# An antibody Fv on the helix and hairpin of a LysR-family regulator

The binder covered two adjoining surfaces of a LysR-family transcriptional regulator from Faecalitalea cylindroides. One was a helical patch, and the other a pair of strands joined by a glycine-rich turn, forming a hairpin. All structures and binding effects described here came from computation, and none was measured.

Target sequence: MDIDRCRALIYAIDTGSLFAAAGKLNITTSGISKMMSTFEHDIGLKLLYRNRGGVISTKKCLDILPSIRQLVEQNEMCDK

The starting Fv was: VH: EVQLQQSGPELVKPGASVKISCKASGYAVEYLIINWMKQSPEKSLEWIGEIYMRNGETTDNQKFKAKATLTVDKSSSTAYMQLKSLTSEDSAVYYCARRNLFYWGQGTSVTVSS VL: DIVLTQSPASLAVSLGQRATISCRASESVLDDDYDALQWYQQKPGQPPKVLIYAAEILFSGVPARFSGSGSGTDFSLNIHPVEEDDIAMYFCQQGKKLPYTFGGGTKLEIK

Structure prediction before any mutation:
Amino acid sequence: MDIDRCRALIYAIDTGSLFAAAGKLNITTSGISKMMSTFEHDIGLKLLYRNRGGVISTKKCLDILPSIRQLVEQNEMCDK
Amino acid sequence: EVQLQQSGPELVKPGASVKISCKASGYAVEYLIINWMKQSPEKSLEWIGEIYMRNGETTDNQKFKAKATLTVDKSSSTAYMQLKSLTSEDSAVYYCARRNLFYWGQGTSVTVSS
Amino acid sequence: DIVLTQSPASLAVSLGQRATISCRASESVLDDDYDALQWYQQKPGQPPKVLIYAAEILFSGVPARFSGSGSGTDFSLNIHPVEEDDIAMYFCQQGKKLPYTFGGGTKLEIK
Repeated sequence: MDIDRCRALIYAIDTGSLFAAAGKLNITTSGISKMMSTFEHDIGLKLLYRNRGGVISTKKCLDILPSIRQLVEQNEMCDK
Repeated sequence: EVQLQQSGPELVKPGASVKISCKASGYAVEYLIINWMKQSPEKSLEWIGEIYMRNGETTDNQKFKAKATLTVDKSSSTAYMQLKSLTSEDSAVYYCARRNLFYWGQGTSVTVSS
Repeated sequence: DIVLTQSPASLAVSLGQRATISCRASESVLDDDYDALQWYQQKPGQPPKVLIYAAEILFSGVPARFSGSGSGTDFSLNIHPVEEDDIAMYFCQQGKKLPYTFGGGTKLEIK
């Protein structure tokens, strides 16, 4: 499980923007776009619709998002 | 969360200009695309255009190109819309909204009265 | 410009019944792999509030009695059961092609 991809997904959804999420994680915009695409491929689920207005969540993404948030939250508690 | 706070109501005379503000607050506001909408008394909504907070680039609805000018002030995270040569047909509520139009400002009423 | 035609313009429904609002687009609003069609509720003196995006996906915090369906050019918003709080104007909006466009609106009343 790759916590960085989970964190990137959360930031992208919360901001509505891959560019904003890239800025928050201090990575390139092409880097985060590829990270999300490989994440989707690896789990076999489409998580984001991309449009000229940014990104929005798929229905499948909404189903798993609470678990993703919980994993990231638990990881941050362990780091403290 | 990102919030959009618009300037207050305007009562103006025909032929004047007005400048409406939309202040963005929250995380990563420089990446926002701010959309502007007009809602006339007939309750129809019309998209005026969009502006990138980051660089001030716009895409305008051709219908509003001569009427509305969109600008940004990056230092204050504020988008502006200037309406010029006002007539009674410009009386409406004007909204800003961020991308995908999921989050809207509270609206700014403009009344053009002689 | 993509023209969105809503029907009916006004709708009166008894509490607990089903309200159905139609939105027809002059051309497909399919944007690659989803329909770029939103539904909004607007009460007097307030900005529009999004209910449904991508034709069928319920926005966060919106009650499950709201649902969206349709694809391509024909879309519906369903409210079941209708509650007093649902008295409002309802709009569809397409986000596929600039300029973004809105339906003319439907006023929902309780009879």

Numbering runs sequentially along each chain, without an antibody scheme. Binder residues are marked heavy or light, and unmarked residues belong to the target. Each mutant was built on, and compared with, the best design so far, called the template.

## Around the hairpin and its turn

The first mutant changed light Tyr53 to Thr and light Tyr100 to Val. Light Tyr53, a framework residue, had rested on Ile56 and hydrogen-bonded to the Ser57 backbone, while light Tyr100 grazed Arg52 and Gly53. Against the target, this variant was predicted to perform far worse than the starting design. No reliable docking emerged. The short, branched replacements probably could not reach as the tyrosines had, though either loss might have been responsible.

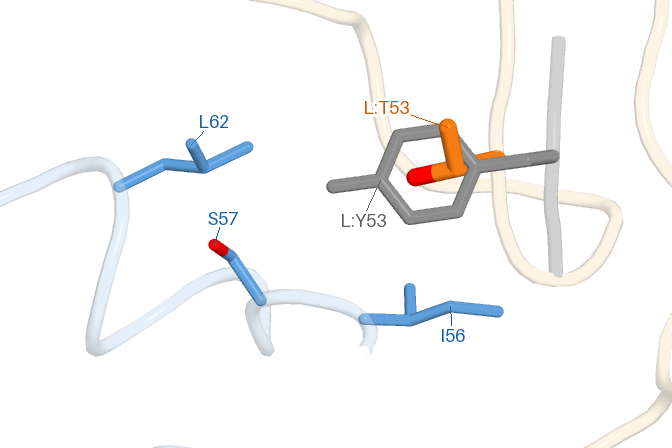
Light Tyr53 to Thr beside Ile56, Ser57 and Leu62, with the old side chain gray, the new one orange and target residues blue. These views use one predicted model apiece and draw its polar contacts as dashes; the text counts only contacts that most of the models share.

Next came heavy Tyr52 to Asn, at a position with no lasting target contact, and light Leu98 to Val, where the leucine lay against Arg52. Predicted affinity improved, and this became the template. Light Val98 still met Arg52, and heavy Asn52 stayed clear of the target. Elsewhere, heavy Thr59 and light Tyr100 gained hydrogen bonds to Arg52, and heavy Arg54 settled against Phe19. The smaller side chains may have let their neighbours approach more closely.

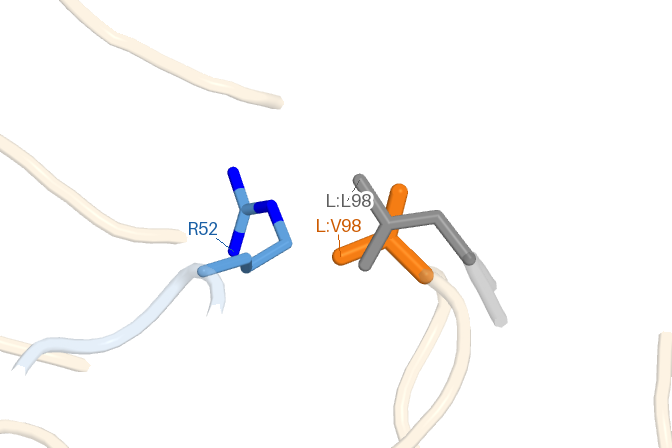
Light Leu98 to Val, shown with Arg52.

Heavy Arg99 to His was paired with light Asp32 to Lys. The arginine had lain along Gly53 and Gly54, hydrogen-bonding to the Gly53 backbone, whereas the aspartate had no regular partner. The binder was expected to hold on more tightly than the template, and both mutations were carried forward. Heavy His99 sat against Gly16 and Gly53 and bonded to the backbone of Thr15 and Gly16, while light Lys32 just reached Arg50. Glycines leave backbone exposed, which may suit a compact polar ring, although the histidine's share of the gain was not isolated.

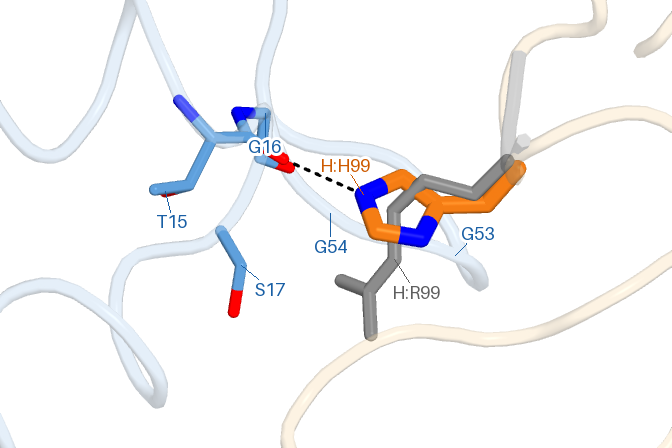
Heavy Arg99 to His, with Thr15, Gly16, Ser17, Gly53 and Gly54.

## The strand face and the backbone opposite

Light Tyr34 to Phe came with light Ala54 to Ser. The tyrosine had covered Tyr49 and Ile56 and hydrogen-bonded to Asn51, and the alanine made no consistent contact. This variant performed far worse than the template in the prediction. Light Phe34 still touched all these residues but lacked the hydrogen bond, and light Ser54 brushed Tyr49 and Ile56. The missing hydroxyl was a plausible cause, as was a polar serine beside a largely nonpolar face.

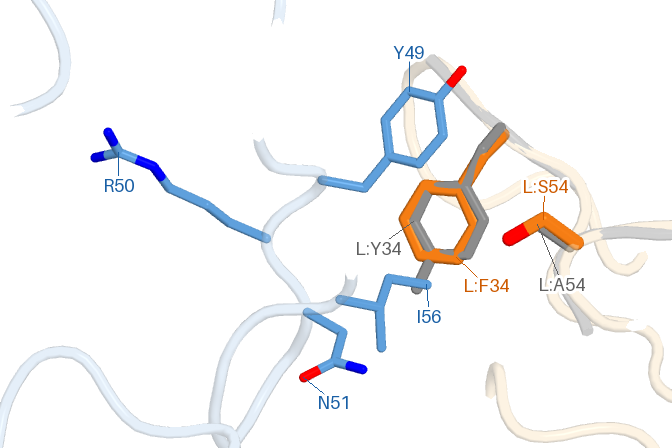
Light Tyr34 to Phe and light Ala54 to Ser, with Tyr49, Arg50, Asn51 and Ile56.

Another mutant combined heavy Arg98 to Thr with light Asp33 to Lys. The arginine had hydrogen-bonded to the backbone of Asp14 and Thr15, and the aspartate had leaned on Lys46 and Tyr49, forming a salt bridge with the former. Computed affinity was severely compromised, and the model could not place the binder with confidence. A lysine facing Lys46 would exchange attraction for repulsion, and threonine was probably too short to replace the arginine's bonds.

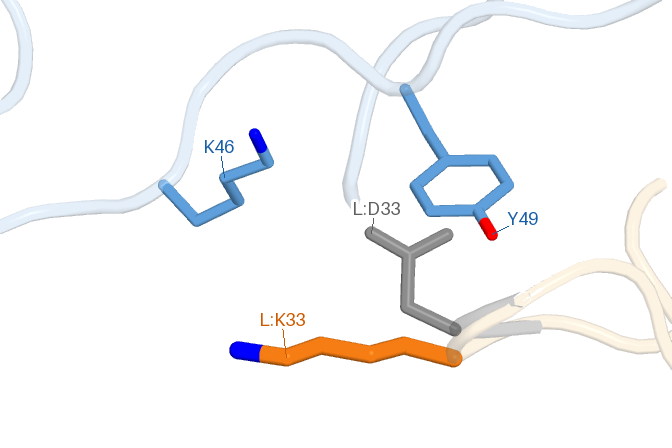
Light Asp33 to Lys, near Lys46 and Tyr49.

Heavy His99 to Asn, at the residue bridging Gly16 and Gly53, was tried with light Val98 to Leu, beside Arg52. The binder was predicted to hold on about as tightly as before, and the template stood. Heavy Asn99 gave up Thr15 and Gly16 and bonded to the Gly53 backbone. Light Leu98 still touched Arg52, although light Tyr100 lost its hydrogen bond there. A small amide apparently could serve this backbone-lined site too.

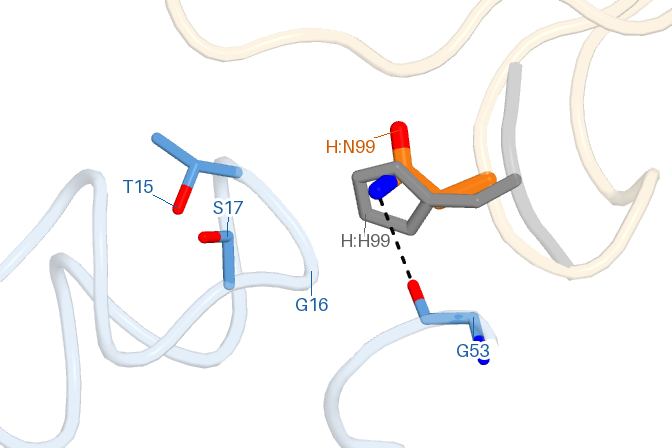
Heavy His99 to Asn, among Thr15, Gly16, Ser17 and Gly53.

Heavy Ile33 to Asp altered a residue that only skimmed Gly53, while light Tyr34 to Pro replaced the ring spanning Tyr49, Asn51 and Ile56. Modelled performance fell far below the template's. Heavy Asp33 found no partner, light Pro34 retained only Tyr49, and the salt bridge from light Asp33 to Lys46 disappeared. Besides removing ring and hydroxyl, proline may have distorted the loop.

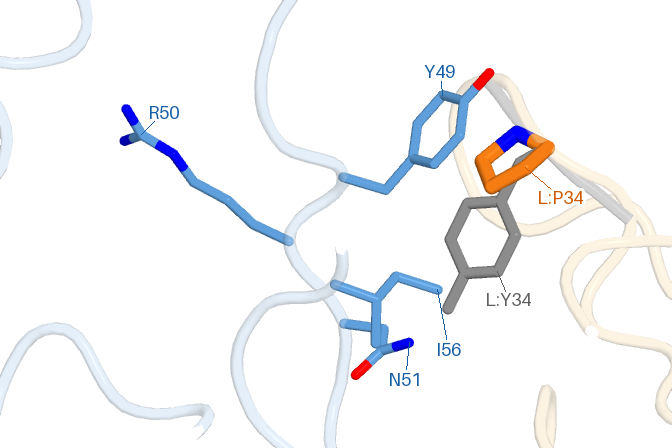
Light Tyr34 to Pro, with Tyr49, Arg50, Asn51 and Ile56.

## The helical patch and the far end of the strand

Heavy Tyr31 to Ile was combined with heavy Phe102 to Tyr. The original rings had rested on Phe19 and Ala20, and on Ile56, respectively. Predicted affinity declined. Heavy Ile31 no longer engaged the target and heavy Tyr27 lost Lys24, while heavy Tyr102 kept Ile56. New contacts from heavy Leu32 to Phe19 and heavy His99 to the Gly53 backbone did not compensate. The helix seemed to prefer a broad ring, though the added hydroxyl at heavy 102 may also have cost something.

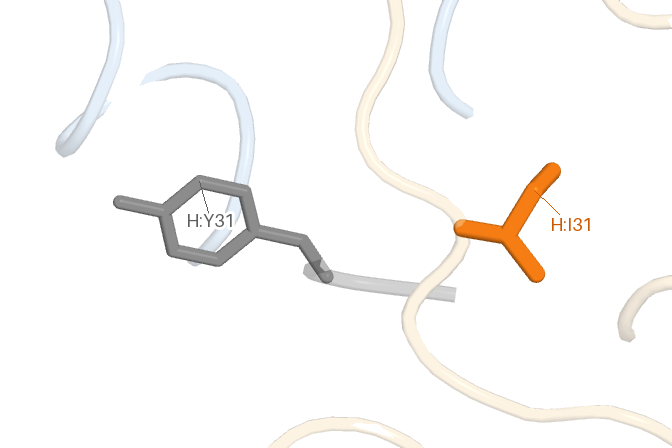
Heavy Tyr31 to Ile, with the old binder laid onto the new pose and no target residue near enough to draw.

Heavy Asn100 to Pro accompanied light Ile57 to Tyr. The asparagine had touched Ile56 and hydrogen-bonded to Asn51 and the Val55 backbone, and the isoleucine had lain against Thr58 and Lys59. The expected grip was far looser than the template's. Heavy Pro100 touched Gly16 and Ile56 without hydrogen bonds, while light Tyr57 kept the old contacts and added a bond to Tyr49. Light Tyr34 lost its bond to Asn51, which turned to light Asp31 and heavy His99. That rearranged polar network may have outweighed the added contact.

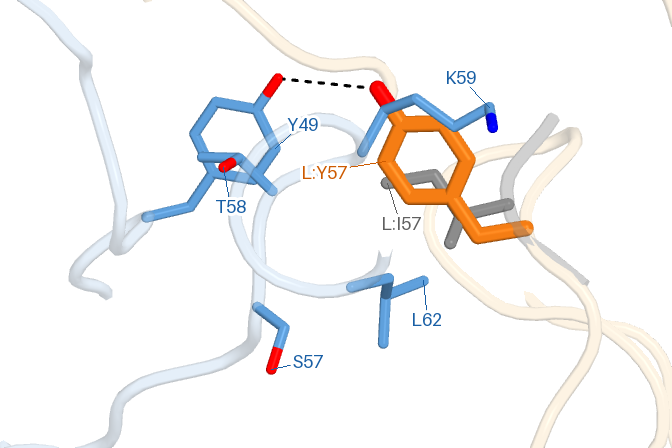
Light Ile57 to Tyr, with Tyr49, Ser57, Thr58, Lys59 and Leu62.

## Polar partners of the turn

Heavy Glu50 to Tyr changed the residue salt-bridged to Arg52, and light Tyr34 to Ser the one contacting Tyr49, Asn51 and Ile56. This variant was predicted to perform far worse than the template. There was no trustworthy complex to inspect. Presumably tyrosine could not replace the negative charge, or serine's hydroxyl was of little use without the ring's reach and surface, or both.

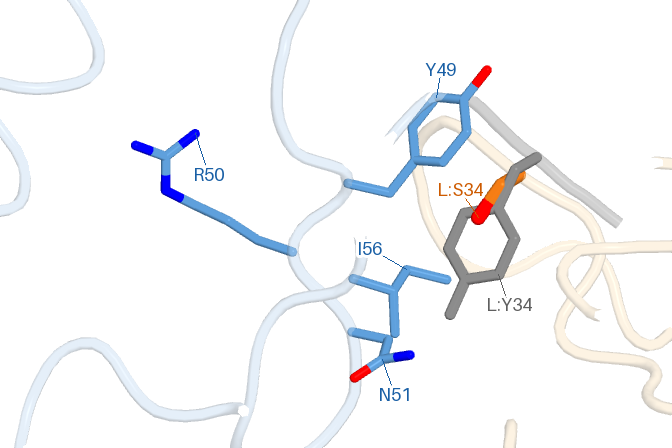
Light Tyr34 to Ser, with Tyr49, Arg50, Asn51 and Ile56.

Heavy His99 to Arg, at the residue bonded to the Thr15 and Gly16 backbone, came with light Phe59 to Lys, which lay outside the contact surface. Computed affinity was reduced. Heavy Arg99 touched Gly16 and Gly53 and bonded to Ser17 and the Gly53 backbone, while light Lys59 remained unengaged. Together with the earlier histidine and asparagine results, this suggested a preference for a compact side chain, although an indirect effect of the lysine could not be excluded.

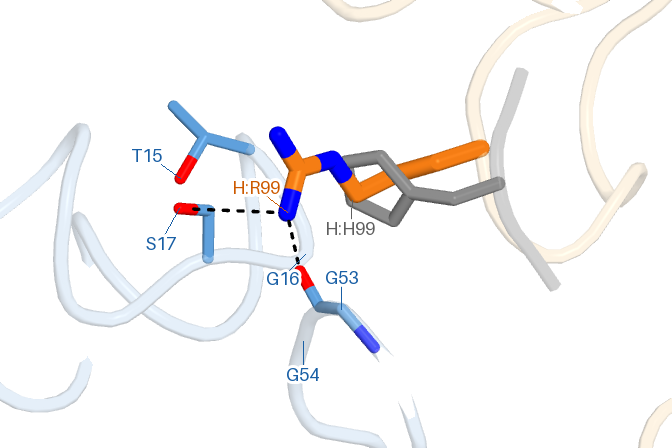
Heavy His99 to Arg, with Thr15, Gly16, Ser17, Gly53 and Gly54.

## Heavy-chain loops across helix and hairpin

Heavy Tyr27 to Phe was paired with heavy Asn100 to Gln. The tyrosine had lain on Thr15 and Lys24, and the asparagine had engaged Asn51, Val55 and Ile56. The binder was predicted to hold on more tightly, and this became the template. Heavy Phe27 added Tyr11 to its contacts, and heavy Gln100 kept the Asn51 bond while shifting toward Gly53. Heavy Ala28 met Lys24, heavy Glu30 formed a salt bridge with it, and light Lys32 bonded to the Arg50 backbone. The two mutations seemed to reseat the Fv more snugly, though their contributions were inseparable.

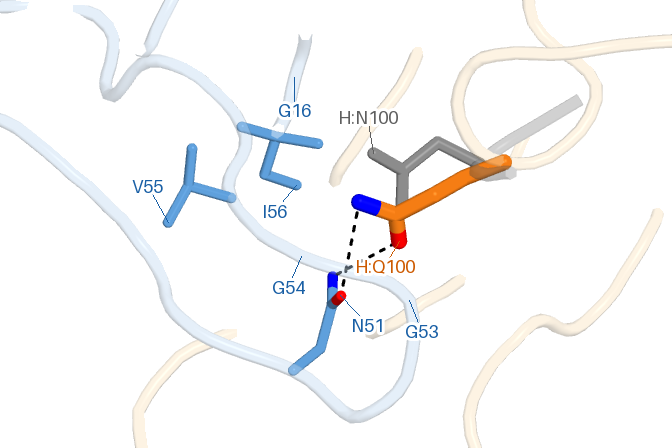
Heavy Asn100 to Gln, with Gly16, Asn51, Gly53, Gly54, Val55 and Ile56.

Heavy Gln100 to Tyr, facing Asn51 and Gly53, was then tested with light Val98 to Leu, facing Arg52. Modelled performance was worse than the template's. Heavy Tyr100 kept the Asn51 bond, spread across Gly54, Val55 and Ile56 and made new backbone bonds, and heavy Arg98 bonded to the Asp14 backbone. However, light Leu98 missed Arg52, and light Lys32 lost its bond to Arg50. The bulky ring may have gained local contact by displacing the light chain.

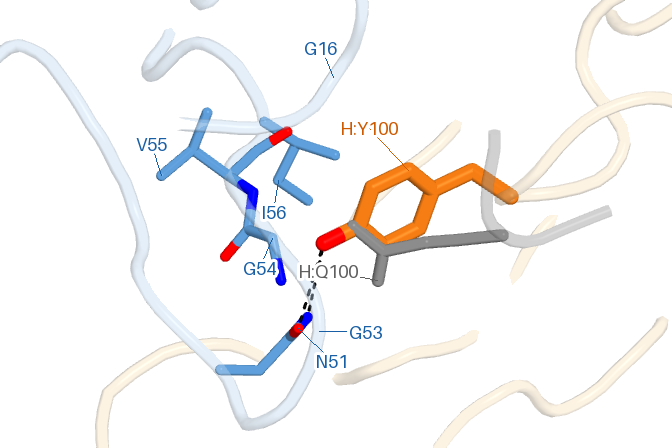
Heavy Gln100 to Tyr, with Gly16, Asn51, Gly53, Gly54, Val55 and Ile56.

## Side chains around Ile56 and Phe19

Light Ala54 to Asn and light Ile57 to Val altered residues that grazed Tyr49 and lay on Thr58 and Lys59, respectively. Predicted affinity dropped sharply. Light Asn54 skimmed Tyr49 and Ile56, and light Val57 kept only Lys59. Heavy Gln100 reached Ile56, but light Tyr34 lost it, light Tyr53 drew away from Ser57, and the Arg50 backbone bond broke. As with serine earlier, a larger polar group at light 54 may have disturbed this face, while valine supplied less surface than isoleucine.

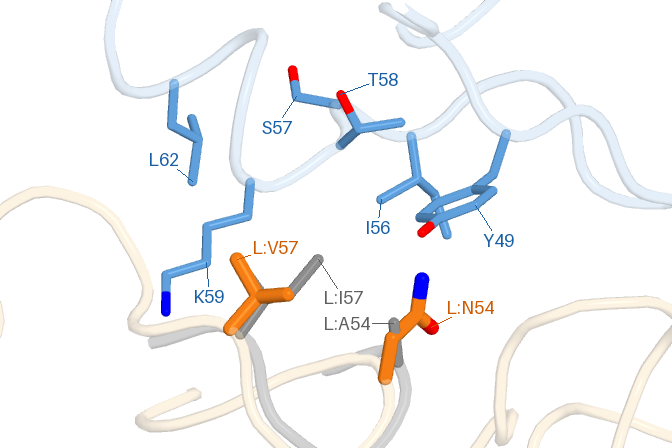
Light Ile57 to Val and light Ala54 to Asn, with Tyr49, Ile56, Ser57, Thr58, Lys59 and Leu62.

Heavy Tyr31 to His and heavy Phe102 to Val replaced the ring on Phe19 and Ala20 and the ring on Ile56. The binder was expected to hold on far more loosely than the template. Heavy His31 retained only Ala20, and heavy Val102 fell away from the target. The Lys24 salt bridge and the Arg50 backbone bond were lost, although heavy Arg98 bonded to the Asp14 backbone. Shrinking both side chains probably left too little nonpolar cover.

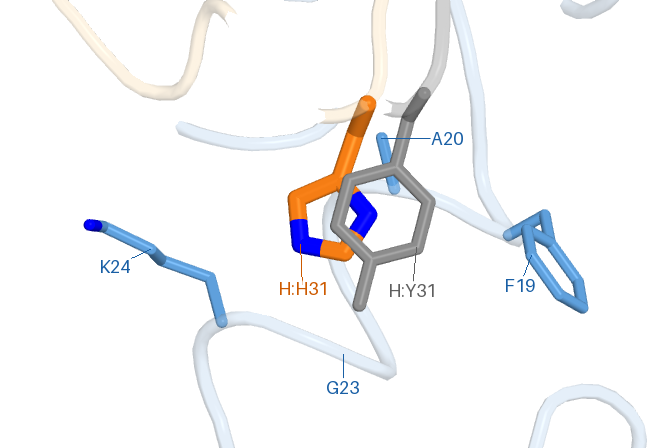
Heavy Tyr31 to His, with Phe19, Ala20, Gly23 and Lys24.

## What the target wants from a binder

The best design carried heavy Phe27, Asn52, His99 and Gln100, with light Lys32 and Val98. Its interface was modelled with confidence, and its predicted binding was far better than that of the start.

Its sequence was: VH: EVQLQQSGPELVKPGASVKISCKASGFAVEYLIINWMKQSPEKSLEWIGEINMRNGETTDNQKFKAKATLTVDKSSSTAYMQLKSLTSEDSAVYYCARHQLFYWGQGTSVTVSS VL: DIVLTQSPASLAVSLGQRATISCRASESVLDKDYDALQWYQQKPGQPPKVLIYAAEILFSGVPARFSGSGSGTDFSLNIHPVEEDDIAMYFCQQGKKVPYTFGGGTKLEIK

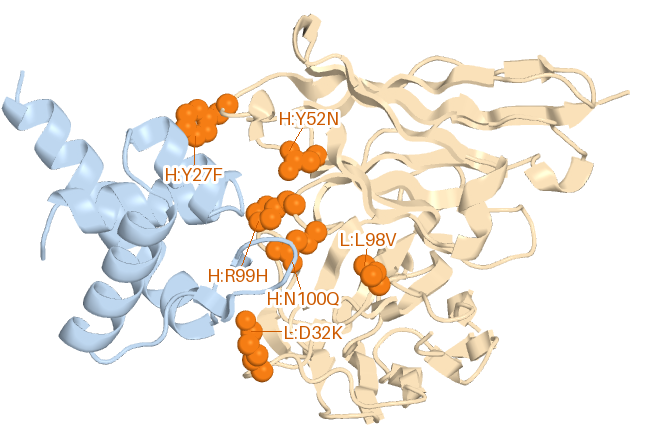
The final complex, with the target pale blue, the binder pale orange and side chains differing from the start as orange spheres.

Because mutations came in pairs, individual preferences remained inferences. The predictions favored aromatic cover on both surfaces: heavy Phe27 and Tyr31 on the helical patch, and heavy Phe102 with light Tyr34 and Tyr53 around Ile56. Every mutant replacing light Tyr34 fared far worse, suggesting that both ring and hydroxyl mattered. Farther along the strand, light Ile57 suited Thr58 and Lys59.

The predictions also favored acidic partners for the target's positive charges, with heavy Glu30 at Lys24, light Asp33 at Lys46 and heavy Glu50 at Arg52, where light Val98 and Tyr100 also made contact. The glycine-rich turn suited modest polar side chains, namely His or Asn at heavy 99 and Gln at heavy 100. They argued against bulk at those two positions, prolines in the contact loops, larger polar residues at light 54, a positive charge facing Lys46 and shrinking the aromatic anchors.